# A nanobody against a RelE/ParE family toxin

An arginine on a helix, with hydrophobic residues close by, marked the site studied here on a type II toxin-antitoxin system RelE/ParE family toxin from the Terrabacteria group. All structures and outcomes were computed rather than measured, with each effect resting on a model's assessment of the predicted interface.

Target sequence: MIVPKSVARDLKKLPRGDIARLFGTLESLASDPRPPGCVKLKTKDLGEYRVRVGSYRILYDIDDGELAVAIIAVKRRAEDTYKK

Starting nanobody, numbered sequentially: QVQLVESGGGLVQAGGSLRLSCAASGSGFIIDFTGWYRQAPGKQRDFLAVIDSSGGADYADSVKGRFTISRDNAKNTAYLQMNSLKVEDTAVYYCAALIDSDGFQFYWGQGTQVTVSS

Backbone model:
């Protein structure tokens, strides 16, 4: 699973417990990219899918042809995220 | 290509200690974060400990005070020192890492079995 440089930089700034929960979810997505509670987004500007992890959301794309997940962003929950 | 390999698992009596290693193979990379997890059969993978690039660490409450995570950047290896082991610590132990090797990549190891007997 490839993690973009911007995502890696954002992860470095988080509390370590939050990083650990995000790692656990990243592993789960690698084996089950459409877990219960994932949401397919209406626009691809924010990635195709979203899954919630505590105070954060993981935005990602699924490549069913290669059976792979591409991480787009990890975002903190905000009142105006996911308006699209 | 980078690969994570866990080692140091085995059979230990309750109250005993083990040290697990998570070695990253290859060259030209830097490990940013390393975490340790465990999974008993039929259960979800549980978080145990994480260490960042500065050496700062955090732990799950269930292992706090008994387990210590550390890293040796010269060897590209992270360690989990497990003390005061209990039968309920029996599981497959996995490491995971965010690694910078021509871009950031997230890796899991294959797992190492730890069995704690009374």
């Amino acid at each position: 699973m490839i993690v973009p440089k911007s995502v890696a930089r954002d992860l470095k700034k988080l509390p370590r417990g939050d990083i650990a929960r995000l790692f656990g979810t990243l592993e789960s997505l690698a084996s089950d990219p459409r877990p219960p509670g994932c949401v397919k987004l209406k626009t691809k500007d924010l990635g195709e899918y979203r899954v919630r992890v505590g105070s954060y959301r993981i935005l990602y794309d699924i490549d069913d042809g290669e059976l792979a997940v591409a991480i787009i962003a990890v975002k903190r929950r905000a009142e105006d995220t996911y308006k699209k | 290509q980078v690969q994570l390999v866990e080692s140091g698992g085995g059979l230990v009596q309750a109250g005993g200690s083990l040290r697990l290693s998570c070695a990253a193979s290859g060259s030209g990379f830097i490990i940013d974060f390393t975490g340790w997890y465990r999974q008993a059969p039929g259960k979800q993978r549980d978080f145990l400990a994480v260490i960042d690039s500065s050496g700062g660490a955090d732990y799950a409450d269930s292992v706090k005070g008994r387990f210590t995570i550390s890293r040796d950047n010269a060897k590209n290896t992270a360690y989990l020192q497990m003390n005061s082991l209990k039968v309920e610590d029996t599981a497959v132990y996995y490491c995971a890492a965010l690694i910078d090797s021509d871009g950031f990549q997230f890796y899991w190891g294959q797992g190492t079995q730890v069995t704690v007997s009374s």

That arginine, the target's Arg16, began in a salt bridge with binder Asp52. The site also spanned helical residues from Lys5 to Glu27 and the N-terminal loop, Met1 to Val3. Every substitution below was made in the binder, starting from the baseline, the best design up to that point.

## 1. Phe33 to Ser and Phe106 to Glu

Phe33 in CDR1 rested against the target's Ile19, and Phe106 in CDR3 against its Phe23. Predicted affinity was lower, and the variant could not be placed reliably. Polar side chains probably suited this hydrophobic patch poorly, though either could have been responsible.

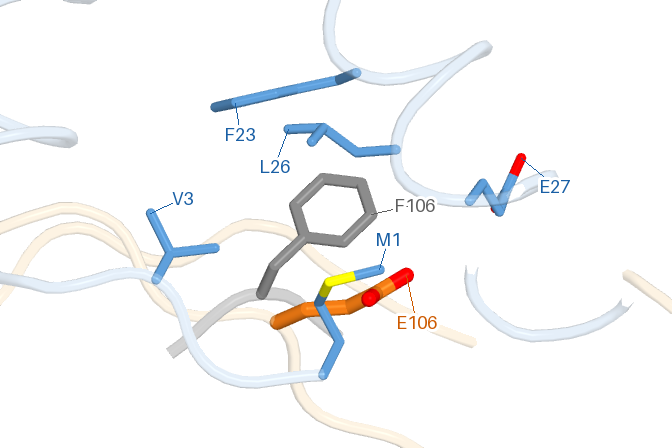
Phe106 to Glu near the target's Phe23 and Leu26, with the old side chain gray, the new one orange and target residues blue. These views use one predicted model apiece and draw its polar contacts as dashes; the text follows the consensus of the predictions, so the two can differ.

## 2. Gly28 to Thr and Phe104 to Tyr

Gly28 had no lasting contact, while Phe104 lay against the target's Ala8 and Lys12. Predicted affinity was essentially unchanged. Tyr104 kept both contacts and hydrogen-bonded to Lys12, and binder Asp58 gained a salt bridge to Arg16, without evident benefit.

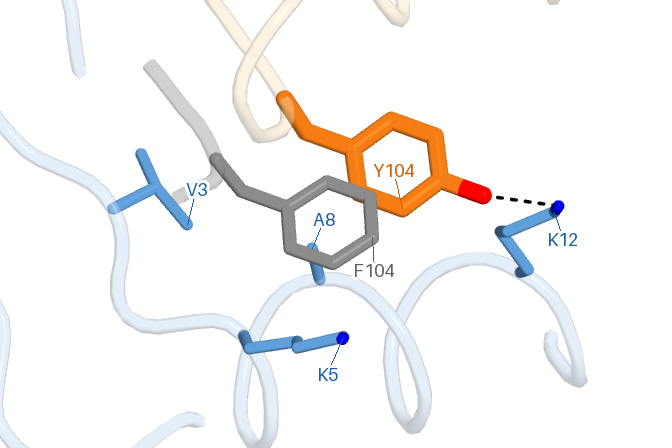
Phe104 to Tyr beside the target's Ala8 and Lys12.

## 3. Gln105 to Ile

Gln105 in CDR3 had no regular partner on the target. Replacing it left predicted affinity about level. The isoleucine only grazed the target's Met1, probably too little to matter in this pose.

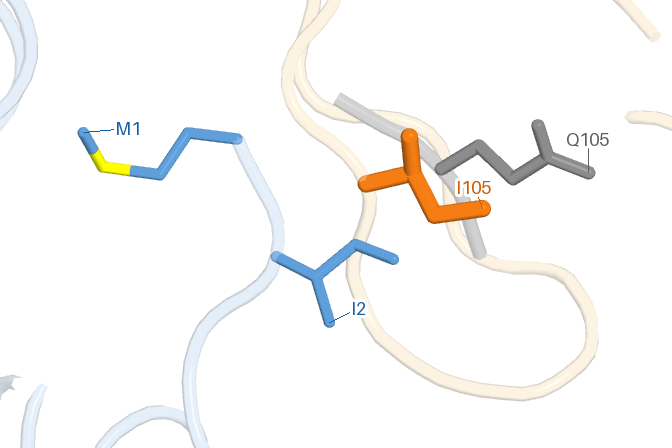
Gln105 to Ile near the target's Met1 and Ile2, with the old binder overlaid on the new pose.

## 4. Ala57 to Gly and Ala97 to Glu

Ala57 in CDR2 brushed the target's Arg16, and Ala97 made no sustained contact. Predicted affinity hardly moved. Neither new residue engaged the target, although framework Trp108 gained a hydrogen bond to its Glu27.

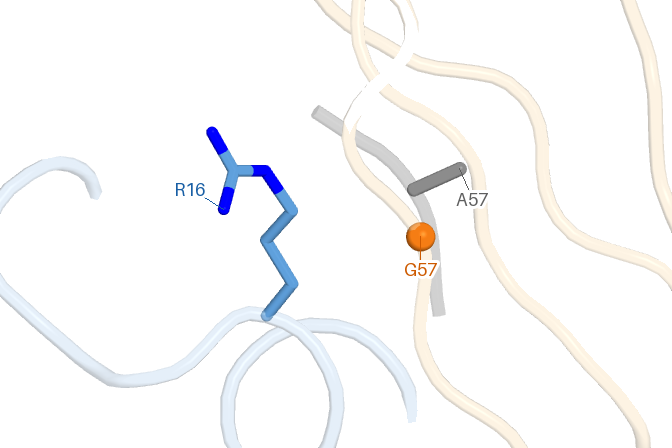
Ala57 to Gly near the target's Arg16.

## 5. Phe104 to Asn

This substitution removed the ring lying against the target's Ala8 and Lys12. Predicted affinity was higher, and the variant became the baseline.

The pose shifted. Asn104 hydrogen-bonded to the target's backbone at Met1 and Val3 and touched Ile2, while Gln105 paired backbone to backbone with Val3. Binder Leu98 met Leu11, and Asp58 formed a salt bridge with Arg16. Engaging the N-terminal loop plausibly explained the gain, since exposed backbone offers hydrogen bonds that an amide can satisfy.

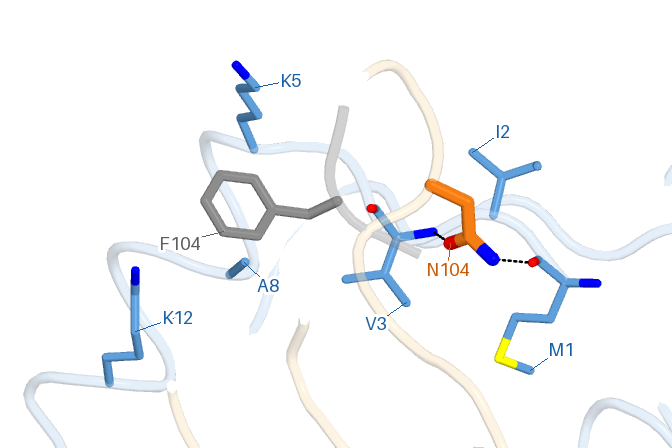
Phe104 to Asn with the target's Met1, Ile2, Val3, Ala8 and Lys12.

## 6. Ser54 to Gly

Ser54 in CDR2 did not engage the target. The variant matched the baseline in predicted affinity, as seemed reasonable given that glycine stayed clear too.

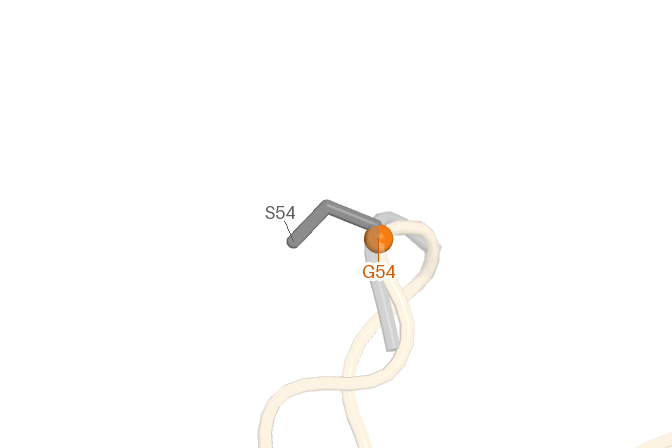
Ser54 to Gly, with no target residue near enough to draw.

## 7. Ala57 to Thr and Asp100 to Tyr

Ala57 lightly touched the target's Arg16, and Asp100 its Lys5. Together the substitutions gave lower predicted affinity. Neither new residue held a contact, and the pose moved, breaking the salt bridges from binder Asp32 to Lys12 and from Asp58 to Arg16. That rearrangement may have been the cost.

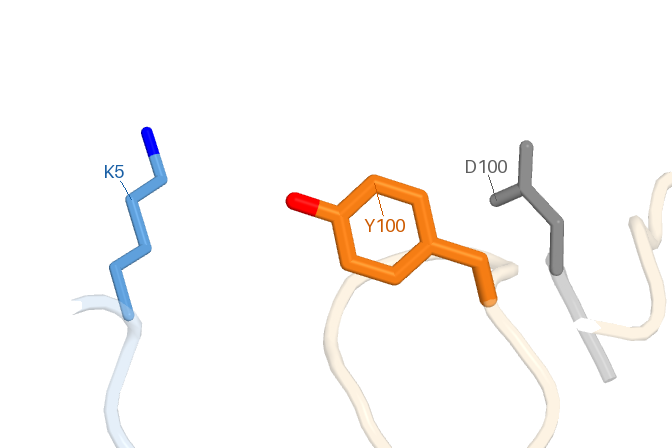
Asp100 to Tyr near the target's Lys5, with the old binder overlaid on the new pose.

## 8. Asp52 to Gln and Phe106 to Trp

Asp52 formed a salt bridge with the target's Arg16, and Phe106 sat among its Met1, Val3, Phe23 and Leu26. Predicted affinity was much lower, with no dependable pose. Lost charge pairing, crowding by the larger ring, or both could have been the cause.

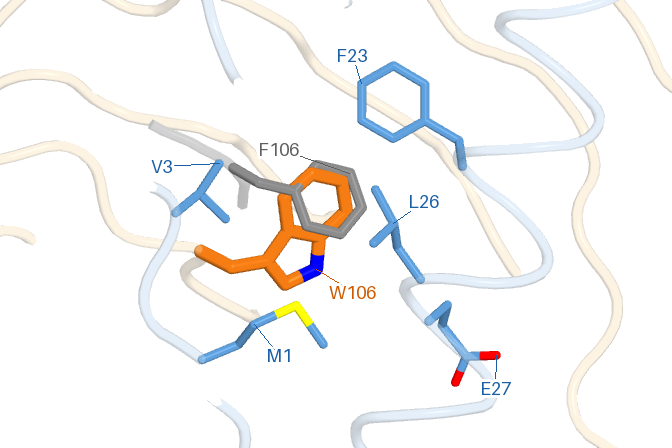
Phe106 to Trp among the target's Met1, Val3, Phe23 and Leu26.

## 9. Asn104 to Tyr and Phe106 to Leu

Asn104 bonded to the backbone of the target's N-terminal loop, and Phe106 lay between that loop and Phe23 and Leu26. The pair gave higher predicted affinity and was carried forward.

Tyr104 paired its backbone with Val3, touched Val3 and Ala8, and hydrogen-bonded to Lys12. Leu106 retained Phe23 and Leu26 and paired its backbone with Met1. Gln105 lost its hold on Val3, while Leu98 moved from Leu11 to Val3. Tyr104 had brought no gain in trial 2, so the smaller leucine perhaps let it reach both loop and helix, but neither substitution was isolated.

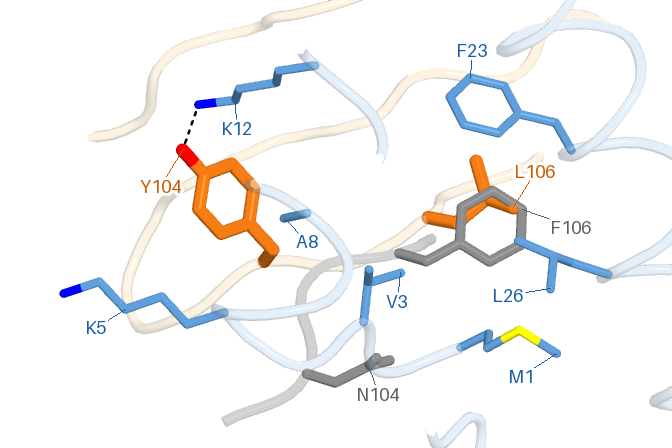
Asn104 to Tyr and Phe106 to Leu with the target's Met1, Val3, Ala8, Lys12, Phe23 and Leu26.

## 10. Asp32 to Ile and Asp58 to Phe

These aspartates formed salt bridges with the target's Lys12 and Arg16, respectively. Without them, predicted affinity was far lower. Ile32 still touched Lys12, and Phe58 lay against Arg16 and Gly17, but nonpolar contact apparently could not replace both charge pairs.

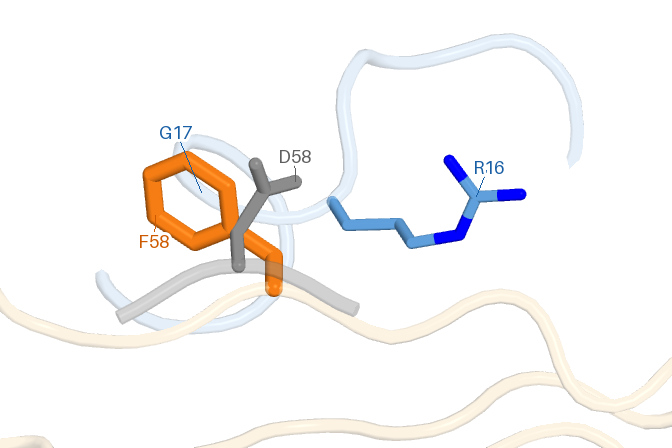
Asp58 to Phe beside the target's Arg16 and Gly17.

## 11. Phe33 to Tyr and Asp100 to Tyr

Phe33 rested against the target's Ile19 and Phe23, while Asp100 now had no consistent partner. Higher predicted affinity made this variant the baseline.

Tyr33 kept the hydrophobic contacts and also reached Arg16, to which the backbone of binder Ala57 now hydrogen-bonded. Tyr100 made no lasting contact. Position 33 therefore seemed the likelier contributor, its ring preserved and its polar tip suited to an arginine neighbor, though it was not tested alone.

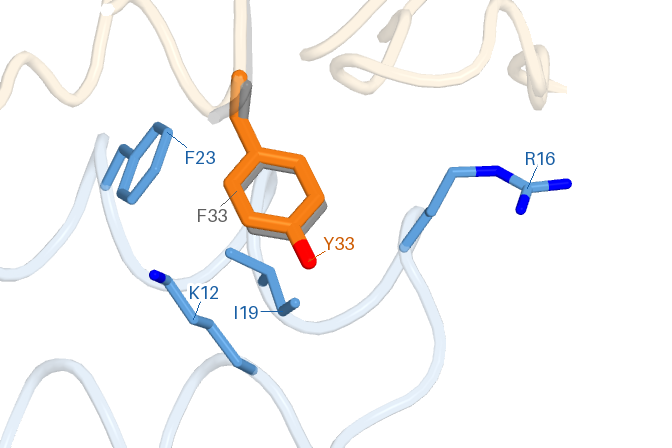
Phe33 to Tyr beside the target's Arg16, Ile19 and Phe23.

## 12. Ala57 to Thr and Asp102 to Gly

Ala57 bonded to the target's Arg16 through its backbone, and Asp102 had no regular contact. Predicted affinity stayed about the same. Thr57 kept the bond, which needed no particular side chain. Binder Asp58 lost its salt bridge and touched Gly17, suggesting that this bridge alone was dispensable.

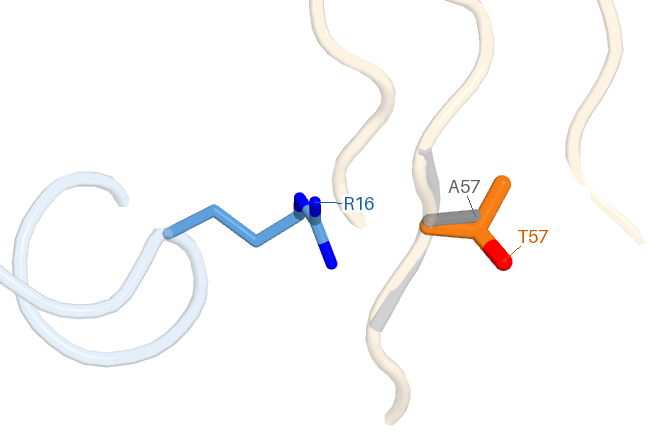
Ala57 to Thr beside the target's Arg16.

## 13. Gly28 to Asn and Asp32 to Leu

Gly28 remained off the interface, whereas Asp32 paired with the target's Lys12. There was no clear change in predicted affinity. Leu32 only skimmed Lys12, and Tyr104 gained contact with Lys5. This bridge also seemed expendable, so the loss in trial 10 may have reflected the bulky Phe58 or removing both acids together.

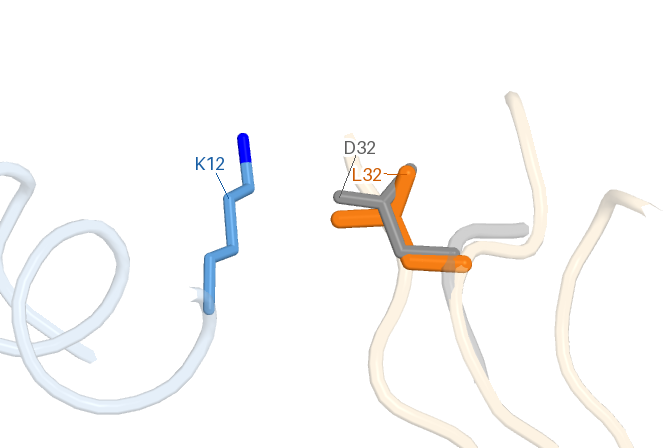
Asp32 to Leu beside the target's Lys12.

## 14. Val50 to Thr and Gln105 to Ile

Val50 touched the target's Arg16 and Ala20, and Gln105 now lay along its Met1 and Ile2. The result was much lower predicted affinity. Thr50 lost Ala20, Ile105 lost Met1, and the bond from Ala57 to Arg16 disappeared. Either substitution might have loosened the fit.

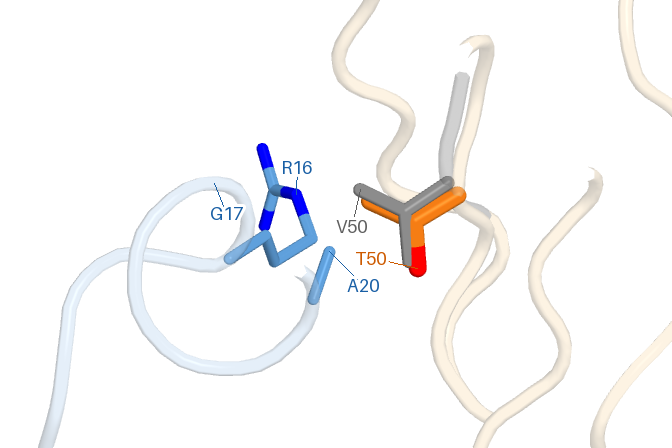
Val50 to Thr near the target's Arg16, Gly17 and Ala20.

## 15. Tyr33 to Arg and Leu98 to Asp

Tyr33 contacted the target's Arg16, Ile19 and Phe23, and Leu98 its Val3 and Phe23. Predicted affinity was far lower, and no trustworthy pose emerged. Charges were probably costly on this hydrophobic surface, and Arg33 may also have repelled Arg16.

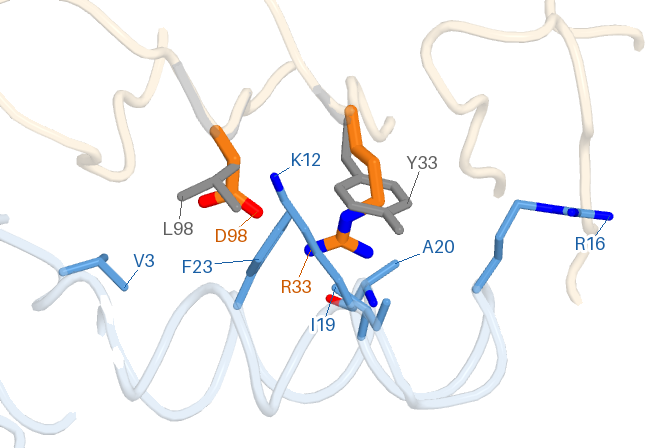
Tyr33 to Arg and Leu98 to Asp near the target's Val3, Arg16, Ile19 and Phe23, with the variant overlaid on the earlier pose.

## 16. Asp32 to Ser and Asp52 to Ser

Asp32 was paired with the target's Lys12, and Asp52 with its Arg16. The variant had lower predicted affinity. Each short, neutral serine made only glancing contact with the former partner. Because trial 13 tolerated losing Asp32, Asp52 was the likelier cause, although the losses may have compounded.

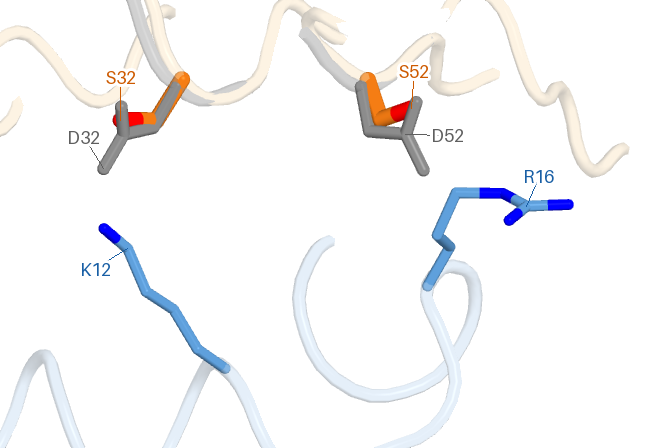
Asp32 to Ser and Asp52 to Ser near the target's Lys12 and Arg16.

## 17. Gln105 to Ile

Gln105 lay along the target's Met1 and Ile2. With this single substitution, predicted affinity was much lower. Ile105 only brushed those residues, while binder Tyr104 lost its packing against Lys12 and Trp108 its contact with Gly24.

The substitution had been neutral in trial 3, before position 105 engaged the loop, where branched isoleucine presumably fitted less well than flexible glutamine. It could also have accounted for trial 14, leaving the effect of Thr50 unresolved.

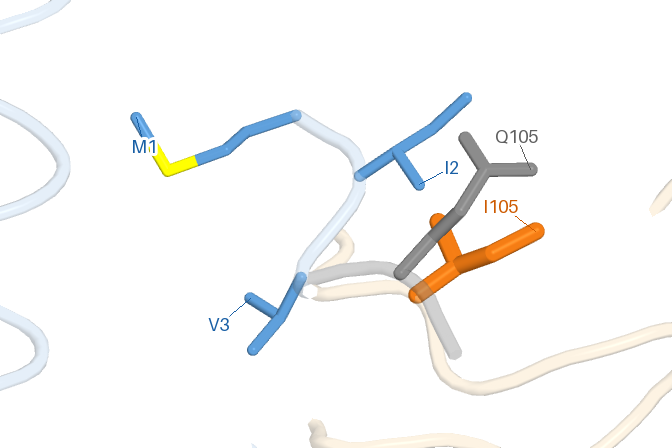
Gln105 to Ile beside the target's Met1, Ile2 and Val3.

## What the predictions favored

The best design came from trial 11 and differed from the start by Phe33 to Tyr, Asp100 to Tyr, Phe104 to Tyr and Phe106 to Leu. Its predicted affinity was much higher than the starting design's, and its modelled interface was moderately confident.

Final sequence: QVQLVESGGGLVQAGGSLRLSCAASGSGFIIDYTGWYRQAPGKQRDFLAVIDSSGGADYADSVKGRFTISRDNAKNTAYLQMNSLKVEDTAVYYCAALIYSDGYQLYWGQGTQVTVSS

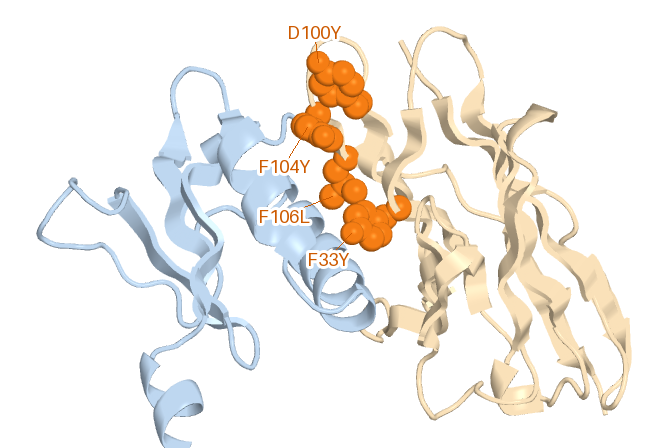
The final complex, with the target pale blue, the binder pale orange and side chains that differ from the start as orange spheres.

The predictions favored uncharged, hydrophobic cover for the target's Val3, Ile19, Phe23 and Leu26: an aromatic ring at binder position 33 and leucines at 98 and 106. Along the N-terminal loop they favored backbone pairing from 104 and 106, glutamine at 105, and a tyrosine at 104 reaching Lys12. Acidic partners suited the target's Arg16 and Lys12, with Asp52 apparently more important than the individual bridges from Asp32 or Asp58. Binder Tyr37, Phe47, Val50 and Trp108 completed the interface along the helix from Ala20 to Glu27.

The changes to avoid were isoleucine at 105 once the loop was engaged and, on the evidence of paired substitutions only, serine or arginine at 33, aspartate at 98, glutamate or tryptophan at 106, and removing two of the acids that faced Lys12 and Arg16.